Client: What is the target, and where is the site?

Consultant: It is a nicotinamide-nucleotide amidohydrolase family protein from Pseudomonadota, possibly just one domain. The site spans a helical surface and neighbouring strands and loops. Structures and binding effects alike are computed, with model-built interfaces standing in for measurements.

Client: Here is the target: MTFDTRDLARQLGAELLQRHWRVGTAESCTGGMVAAAVTDIAGSSGWFDEGLVTYANSSKERLLQVSATLLSQYGAVSQPVVEAMVAGVLARGADLALATSGVAGPDGGTADKPVGTVWFAWGSTRGIHSEVQYFSGDRQAVRDQATIHALQGALEHLSKSTV

And the starting nanobody, our first incumbent: EVQLQASGGGLVQPGGSLRLSCAASGIIFGRTFMSWYRQAPGKQREVVATINGRDRTYYQDSVEGRFTISRDMAKNTVYLQMNSLKPEDTAVYFCNAKSYTYGDRNYWGQGTQVTVSS

Backbone model:
Amino acid sequence: MTFDTRDLARQLGAELLQRHWRVGTAESCTGGMVAAAVTDIAGSSGWFDEGLVTYANSSKERLLQVSATLLSQYGAVSQPVVEAMVAGVLARGADLALATSGVAGPDGGTADKPVGTVWFAWGSTRGIHSEVQYFSGDRQAVRDQATIHALQGALEHLSKSTV
Amino acid sequence: EVQLQASGGGLVQPGGSLRLSCAASGIIFGRTFMSWYRQAPGKQREVVATINGRDRTYYQDSVEGRFTISRDMAKNTVYLQMNSLKPEDTAVYFCNAKSYTYGDRNYWGQGTQVTVSS
């Protein structure tokens, strides 16, 4: 089933408004595309807090207090780093946080983290969930799929039984 | 080392008030969700109230308007002011800290008993 990023963002906004929550984002490989999808919805200032594009590792350290040790030990495209990115967004005051970090290509892949590897994390008062996806296609296809997955995962995080 | 010391429980009549305190050490409040949980006999432990590093608060529906979570940064202490207490509020209350970093950083204090007589 193909989902429009606009429809996913609209659904996310409705869920957040109902809770009086705001989402914050930390994006690396998606370059701000998740925040753009969110802000494409009229009235998103009522449920969107801030979007941070922490593209360089130093930006992850400076803006989100991701430790230099985690970055050197695991690399930016990793579970520890993406969870730390979400922790940083939550510490800045968001009710719901999401983060993306990945290898969009065409270069930068390794055997361990091939082109198309994207780590995601989502977090709130209920804890942090993370997962990895392996997307196919060119750089833009990877970034588009990651944007959709980030929004879908945010909705799934909110669908848990209790708040 | 993280330590959480909860106190302030006791016996109270319906309609009464209590104030719980949780003295915390070894945590960074700005990167931590502080919560009060409760567990009645035979029930699952449930979250009652949460406060984040920016003093944003979250409440279970059954206590909203009656309970207030707050903190004193100078004393490293989190409070739960419980007003208009009901018999169904009877439970052991626990202080909890969730630190959002790599790895699971979830810390619990010892419980303090709250009993609302009726």

Numbering is sequential along each chain, and every swap is in the binder. How does p.Tyr100Phe + p.Tyr102Val fare?

Consultant: In CDR3, Tyr100 rests against the target's Ala87, Leu90 and Ile128, and Tyr102 against its Leu70 and Pro80. Predicted affinity falls sharply, and no reliable pose emerges. Valine may pack poorly, but the swaps' effects can't be separated.

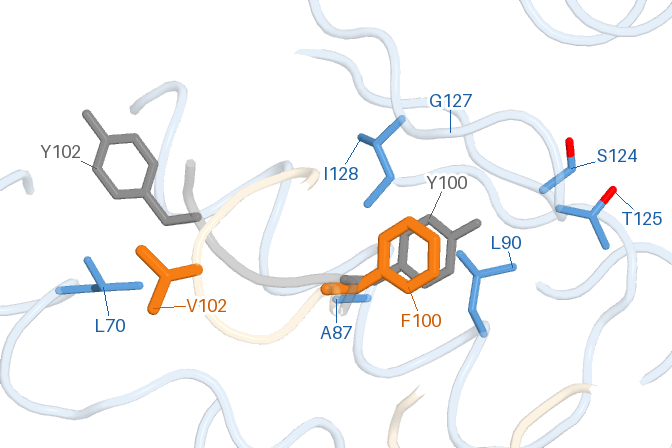
Close-up of p.Tyr100Phe + p.Tyr102Val near target Leu70, Ala87, Leu90 and Ile128, with old side chains gray, new ones orange and target residues blue. These views use one predicted model apiece and draw its polar contacts as dashes; the discussion ignores those that don't recur across predictions.

Client: What about p.Gly30Glu + p.Asn52Lys?

Consultant: Gly30 in CDR1 grazes the target's Ala91, while Asn52 in CDR2 has no regular partner. This candidate brings a large fall in predicted affinity and no convincing placement. Long, charged side chains may be hard to accommodate there.

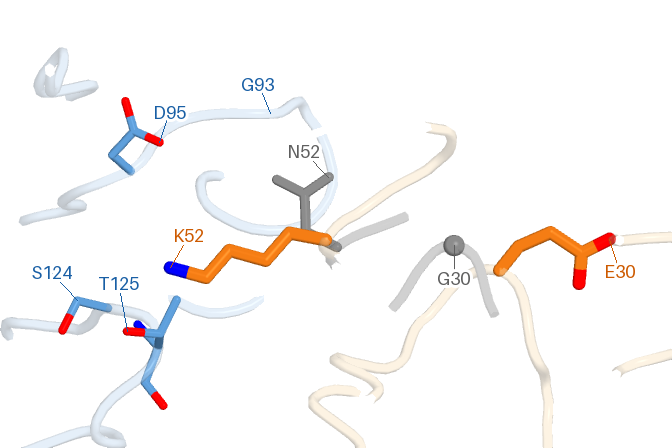
p.Gly30Glu + p.Asn52Lys near target Gly93, Asp95, Ser124 and Thr125.

Client: And p.Phe33Ser + p.Tyr58Met?

Consultant: Phe33 in CDR1 lies against the target's Leu90, Ser124 and Thr125. Tyr58 in CDR2 contacts its Trp21 and Thr125 and hydrogen-bonds to its Asp95. Predicted affinity falls steeply, leaving the pose uncertain. Losing both rings probably strips away packing around Thr125.

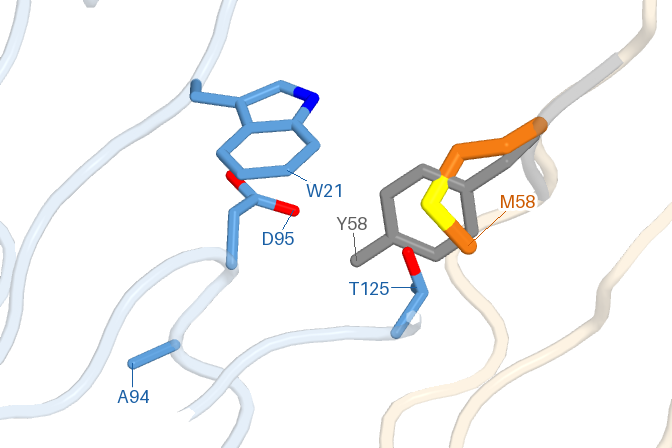
p.Tyr58Met near target Trp21, Asp95 and Thr125.

Client: Suppose we use p.Phe33Leu + p.Tyr58Leu.

Consultant: These replace the same rings flanking the target's Thr125. Again predicted affinity falls a long way, without a dependable pose. Greasiness alone seems insufficient: leucine offers neither a flat face nor a hydroxyl for the target's Asp95.

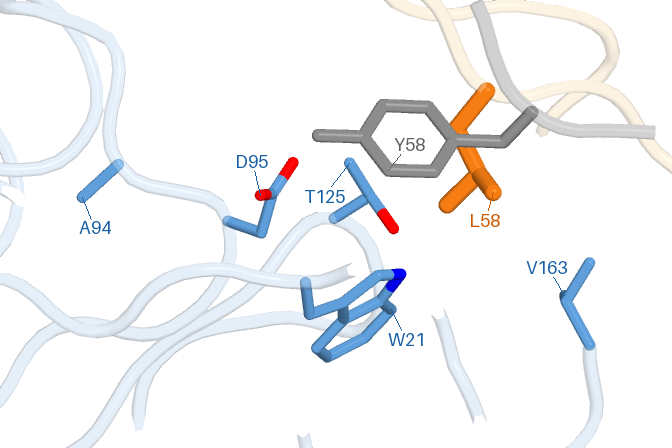
p.Tyr58Leu near target Trp21, Asp95 and Thr125.

Client: How about p.Gly30Ser + p.Lys98Glu?

Consultant: Gly30 skims the target's Ala91, and Lys98 in CDR3 its Thr125. The fall in predicted affinity is large, and the binder finds no settled position. Charge reversal could matter, but such faint contacts explain little.

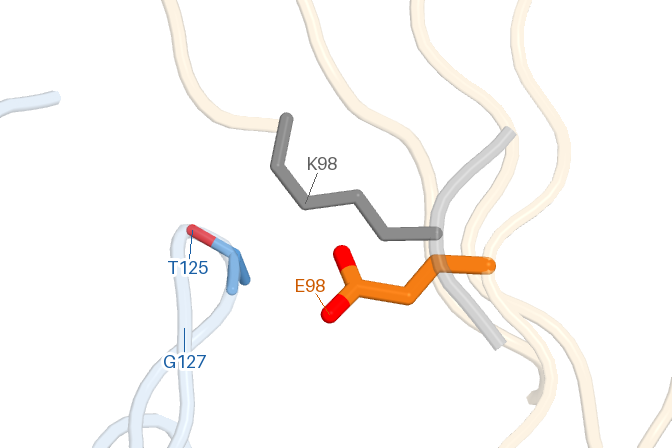
p.Lys98Glu near target Thr125 and Gly127.

Client: What does p.Tyr102Thr do alone?

Consultant: It replaces the ring lying on the target's Leu70 and Pro80. Predicted affinity holds about level, so the incumbent stays. Threonine only brushes those residues, while binder Arg31 loses target Ala87 and binder Tyr100 loses target Ile128. The ring at 102 appears dispensable.

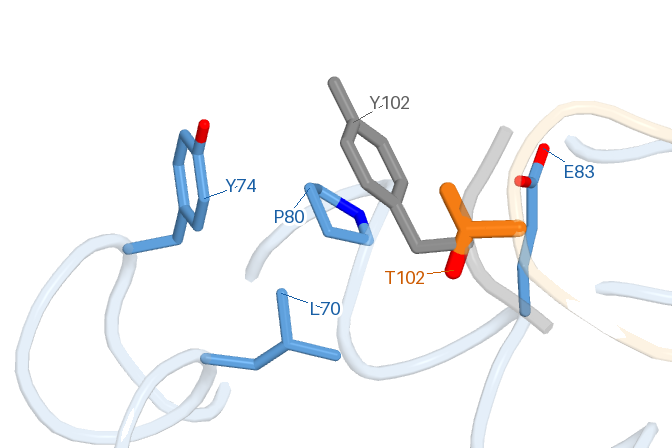
p.Tyr102Thr near target Leu70, Tyr74, Pro80 and Glu83.

Client: And p.Thr50Ser + p.Tyr102Asp?

Consultant: Thr50 in CDR2 leans on the target's Thr125, and Tyr102 on its Leu70 and Pro80. Predicted affinity falls heavily, with no trustworthy pose. Since threonine is tolerated at 102, I suspect aspartate's charge near the target's Glu83, or the methyl lost at 50.

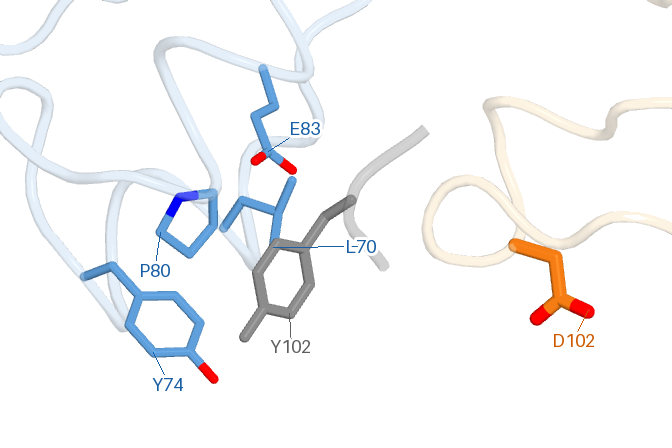
p.Tyr102Asp near target Leu70, Pro80 and Glu83.

Client: What happens with p.Gly30Ser + p.Asn52Gly?

Consultant: Gly30 just reaches the target's Ala91, and Asn52 lacks a consistent contact. Predicted affinity rises, making this the incumbent. Neither position gains a partner. However, binder Arg54 now meets target Gly93, and binder Gly103's backbone hydrogen-bonds to target Glu83, though binder Thr50 leaves target Thr125. The loops may settle differently, with neither swap individually credited.

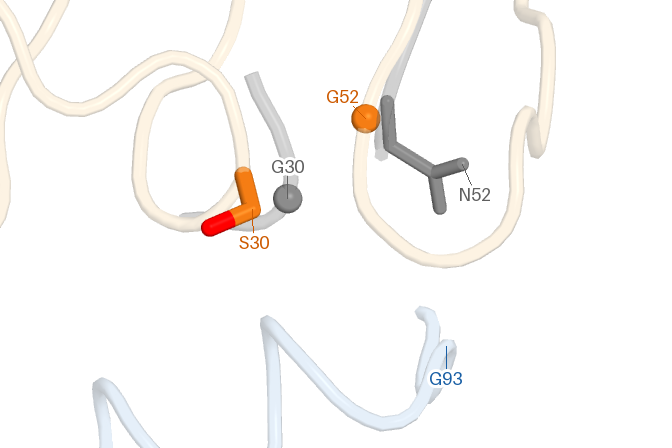
p.Gly30Ser + p.Asn52Gly near target Gly93.

Client: What about p.Ser30Val + p.Asp104Asn?

Consultant: Ser30 grazes the target's Ala91. Asp104 in CDR3 touches its Gly127 and hydrogen-bonds to its Ile128 backbone. Here predicted affinity falls. Val30 adds nothing, and Asn104 merely brushes target Glu83, whose bond to binder Gly103 disappears. Binder Arg31 shifts from target Ala87 to Gln65. The lost hydrogen bonds may be responsible.

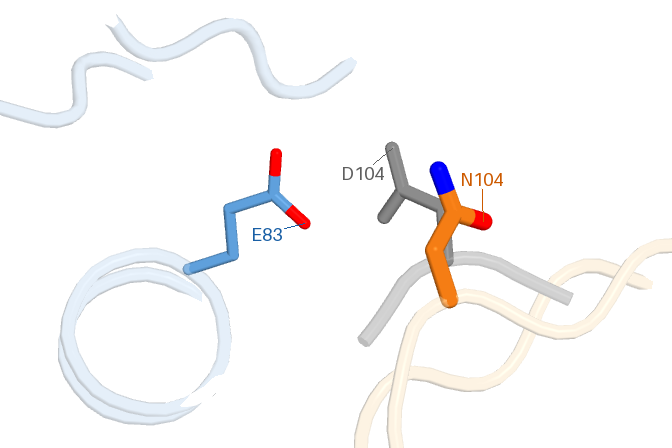
p.Asp104Asn near target Glu83.

Client: How does p.Arg56Asn fare?

Consultant: Arg56 in CDR2 forms a salt bridge with the target's Asp95 and a hydrogen bond to its His20 backbone. This single swap makes predicted affinity fall sharply, and no credible pose remains. Short, neutral asparagine cannot form that bridge, which probably anchors the loop.

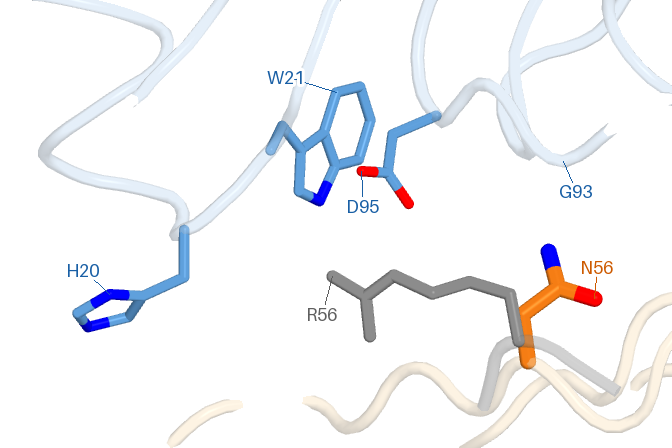
p.Arg56Asn near target His20, Trp21, Gly93 and Asp95.

Client: And p.Gly53Trp + p.Tyr58Leu?

Consultant: Gly53 in CDR2 lightly touches the target's Leu90, Ala91 and Gly93. Tyr58 covers its Trp21, Asp95 and Thr125, hydrogen-bonding to Asp95. Predicted affinity falls far, with the placement unresolved. Leucine at 58 recurs from an earlier fall, so tryptophan need not be the cause.

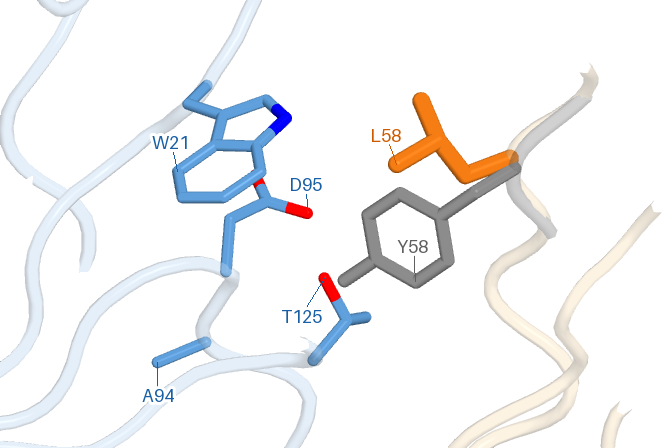
p.Tyr58Leu near target Trp21, Ala94, Asp95 and Thr125.

Client: What about p.Tyr100Phe by itself?

Consultant: In the incumbent, Tyr100 contacts the target's Ala87, Leu90 and Ile128 and hydrogen-bonds to its Ser124 backbone. Predicted affinity rises, and the candidate takes over. Phe100 keeps the packing and adds target Ala91, although binder Arg31 and Gly103 lose hydrogen bonds to target Leu64 and Glu83, respectively. This nonpolar patch seems to prefer a ring without a hydroxyl, which is costly to bury.

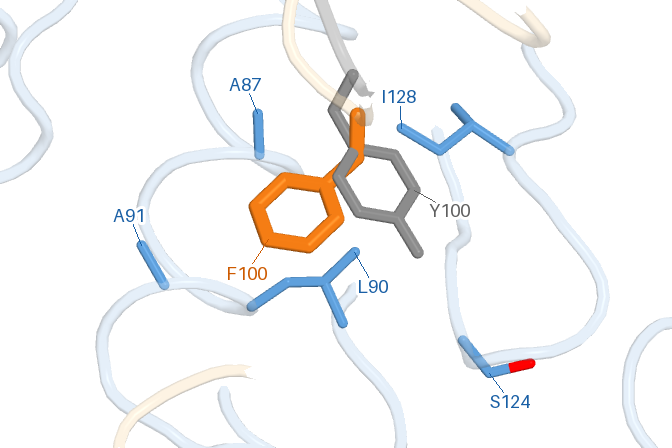
p.Tyr100Phe near target Ala87, Leu90, Ala91, Ser124 and Ile128.

Client: Then p.Arg54Lys + p.Phe100Tyr?

Consultant: Arg54 in CDR2 lies along the target's Arg92 and Gly93, bonding to Arg92's backbone despite their like charges. Phe100 covers the nonpolar patch. The result is a fall in predicted affinity. Lys54 keeps the packing without the bond, and Tyr100 loses target Ala91, though binder Arg31 regains target Leu64. That fits the hydroxyl being unwelcome, but lysine may contribute.

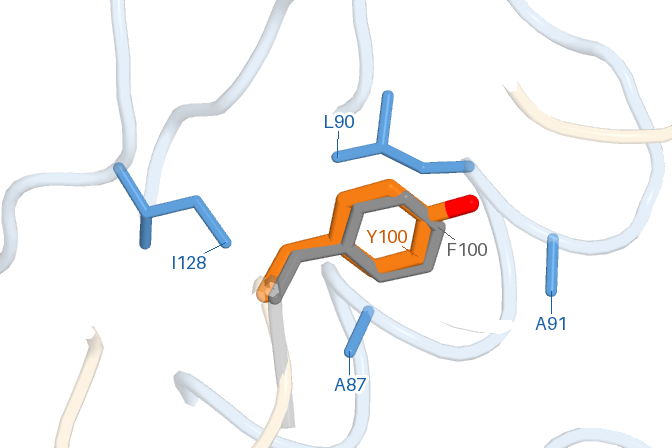
p.Phe100Tyr near target Ala87, Leu90, Ala91 and Ile128.

Client: What does p.Asp104Glu do?

Consultant: By now Asp104 only skims the target's Gly127 and Ile128. Predicted affinity is essentially unchanged, and the incumbent remains. Glu104 finds no lasting partner, suggesting that this side chain contributes little in this pose.

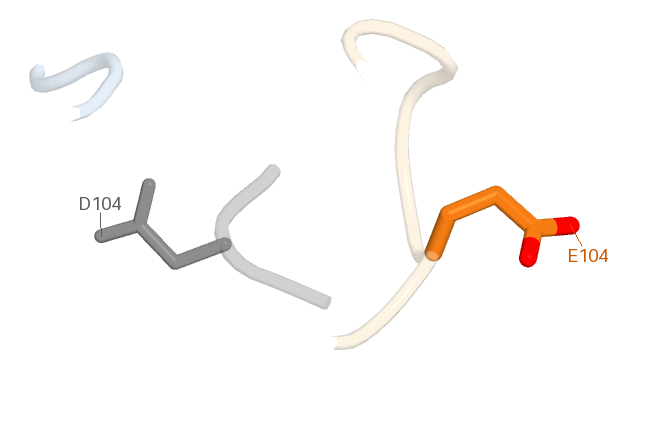
p.Asp104Glu, with no target residue near enough to draw.

Client: And p.Arg56Asn + p.Asp104Pro?

Consultant: Arg56 pairs with the target's Asp95, while Asp104 grazes its Gly127 and Ile128. Predicted affinity falls steeply, and no firm pose appears. Losing the salt bridge could suffice, as the lone swap at 56 suggests, so proline's effect is unknown.

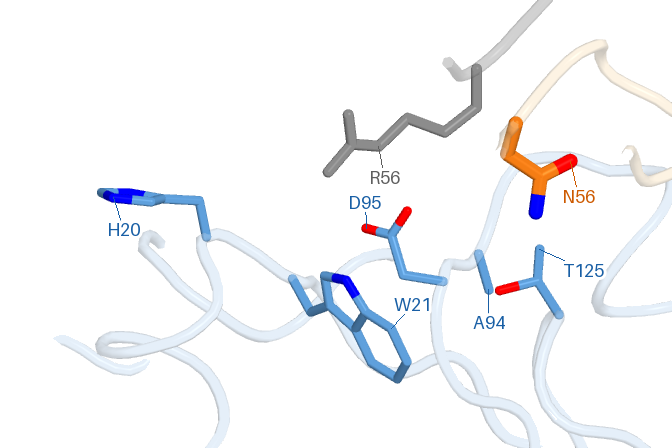
p.Arg56Asn near target His20, Trp21 and Asp95.

Client: How about p.Phe33Arg + p.Tyr58Trp?

Consultant: Phe33 sits on the target's Leu90, Ser124 and Thr125. Tyr58 meets its Trp21 and Thr125 and bonds to its Asp95. A large fall in predicted affinity follows, without a believable pose. Arginine may bury a charge, or tryptophan may crowd its neighbours.

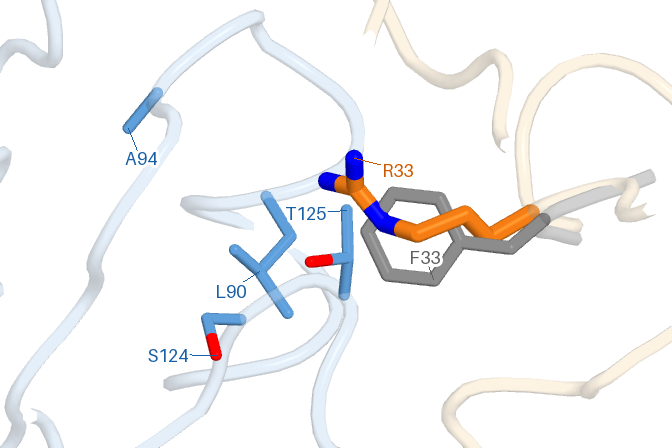
p.Phe33Arg near target Leu90, Ser124 and Thr125.

Client: What happens with p.Gly53Tyr + p.Phe100Trp?

Consultant: Gly53 faintly contacts the target's Leu90, Ala91 and Gly93, and Phe100 covers its Ala87, Leu90, Ala91 and Ile128. Predicted affinity rises, giving a new incumbent. The pose shifts: Tyr53 takes over target Ala87, Leu90 and Ala91, while Trp100 spans target Glu83, Ala87 and Ile128. Binder Thr50 and Tyr102 gain target Thr125 and Ser67, respectively, while binder Phe33 loses Leu90 and Tyr58 loses its Asp95 bond. Together, the new rings probably cover the helix more fully.

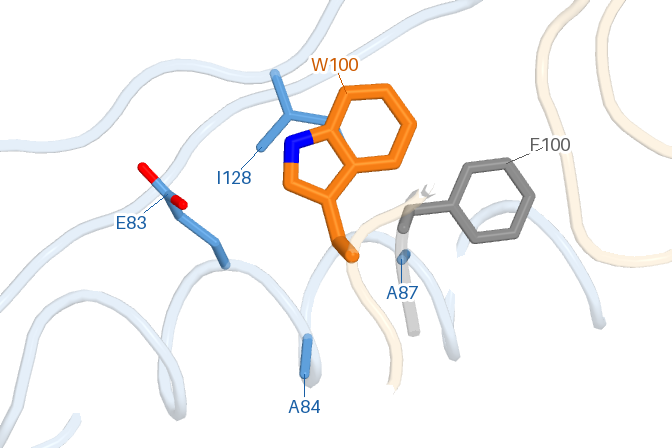
p.Phe100Trp near target Glu83, Ala84, Ala87 and Ile128.

Client: And p.Tyr53Gly + p.Arg54Phe?

Consultant: Tyr53 lies across the target's Ala87, Leu90 and Ala91, and Arg54 against its Gly93. Predicted affinity falls markedly. The pose moves, with Gly53 hardly reaching the target and Phe54 resting on target Arg92. Binder Phe33 and Tyr58 recover earlier contacts, but Thr50, Trp100 and Tyr102 lose their recent gains. Uncovering the helix is a plausible cause, though the swap at 54 may share responsibility.

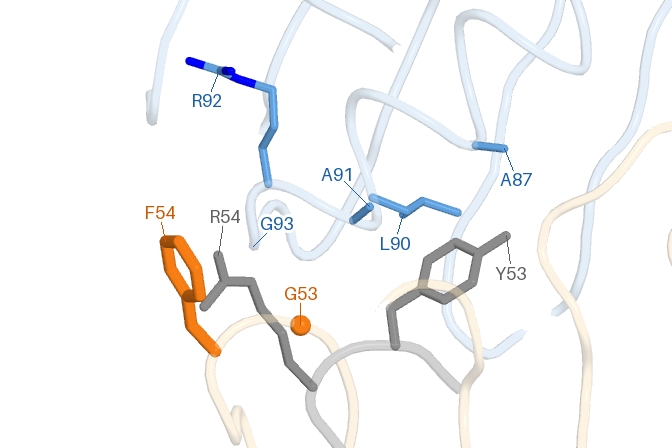
p.Tyr53Gly + p.Arg54Phe near target Ala87, Leu90, Ala91, Arg92 and Gly93.

Client: Which design is best overall?

Consultant: The incumbent, carrying p.Gly30Ser + p.Asn52Gly + p.Gly53Tyr + p.Tyr100Trp relative to the start. Its predicted affinity is far higher, and its modelled interface is moderately confident.

Its sequence is: EVQLQASGGGLVQPGGSLRLSCAASGIIFSRTFMSWYRQAPGKQREVVATIGYRDRTYYQDSVEGRFTISRDMAKNTVYLQMNSLKPEDTAVYFCNAKSWTYGDRNYWGQGTQVTVSS

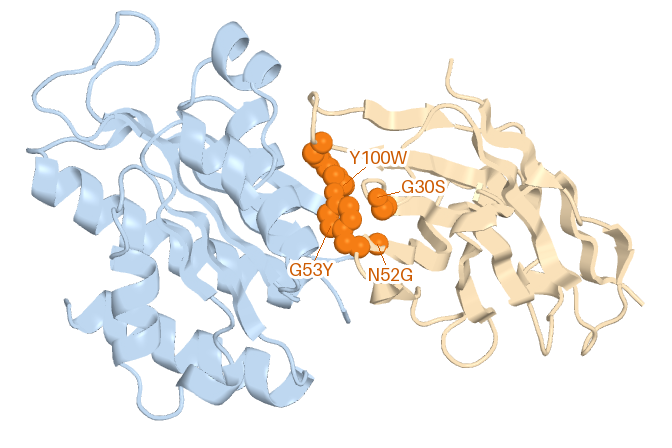
The whole final complex, with the target pale blue, the binder pale orange and side chains differing from the start as orange spheres.

Client: So what does this target want from a binder?

Consultant: The predictions favor aromatic cover over the target's Ala87, Leu90, Ala91 and Ile128, best supplied here by binder Tyr53 and Trp100 together. With glycine at 53, phenylalanine beats tyrosine at 100. They also favor binder Arg56, whose long, positive side chain pairs with target Asp95, and keeping binder Phe33 and Tyr58 around target Thr125, although those rings are only ever swapped alongside another residue. Binder positions 102 and 104 look more forgiving, accepting threonine and glutamate in earlier poses.

The predictions argue against neutralizing position 56 with asparagine or removing the rings at 33 and 58 together. More tentatively, since the evidence comes from paired swaps, they discourage new charges at binder positions 30, 33, 52 and 102, and charge reversal at 98.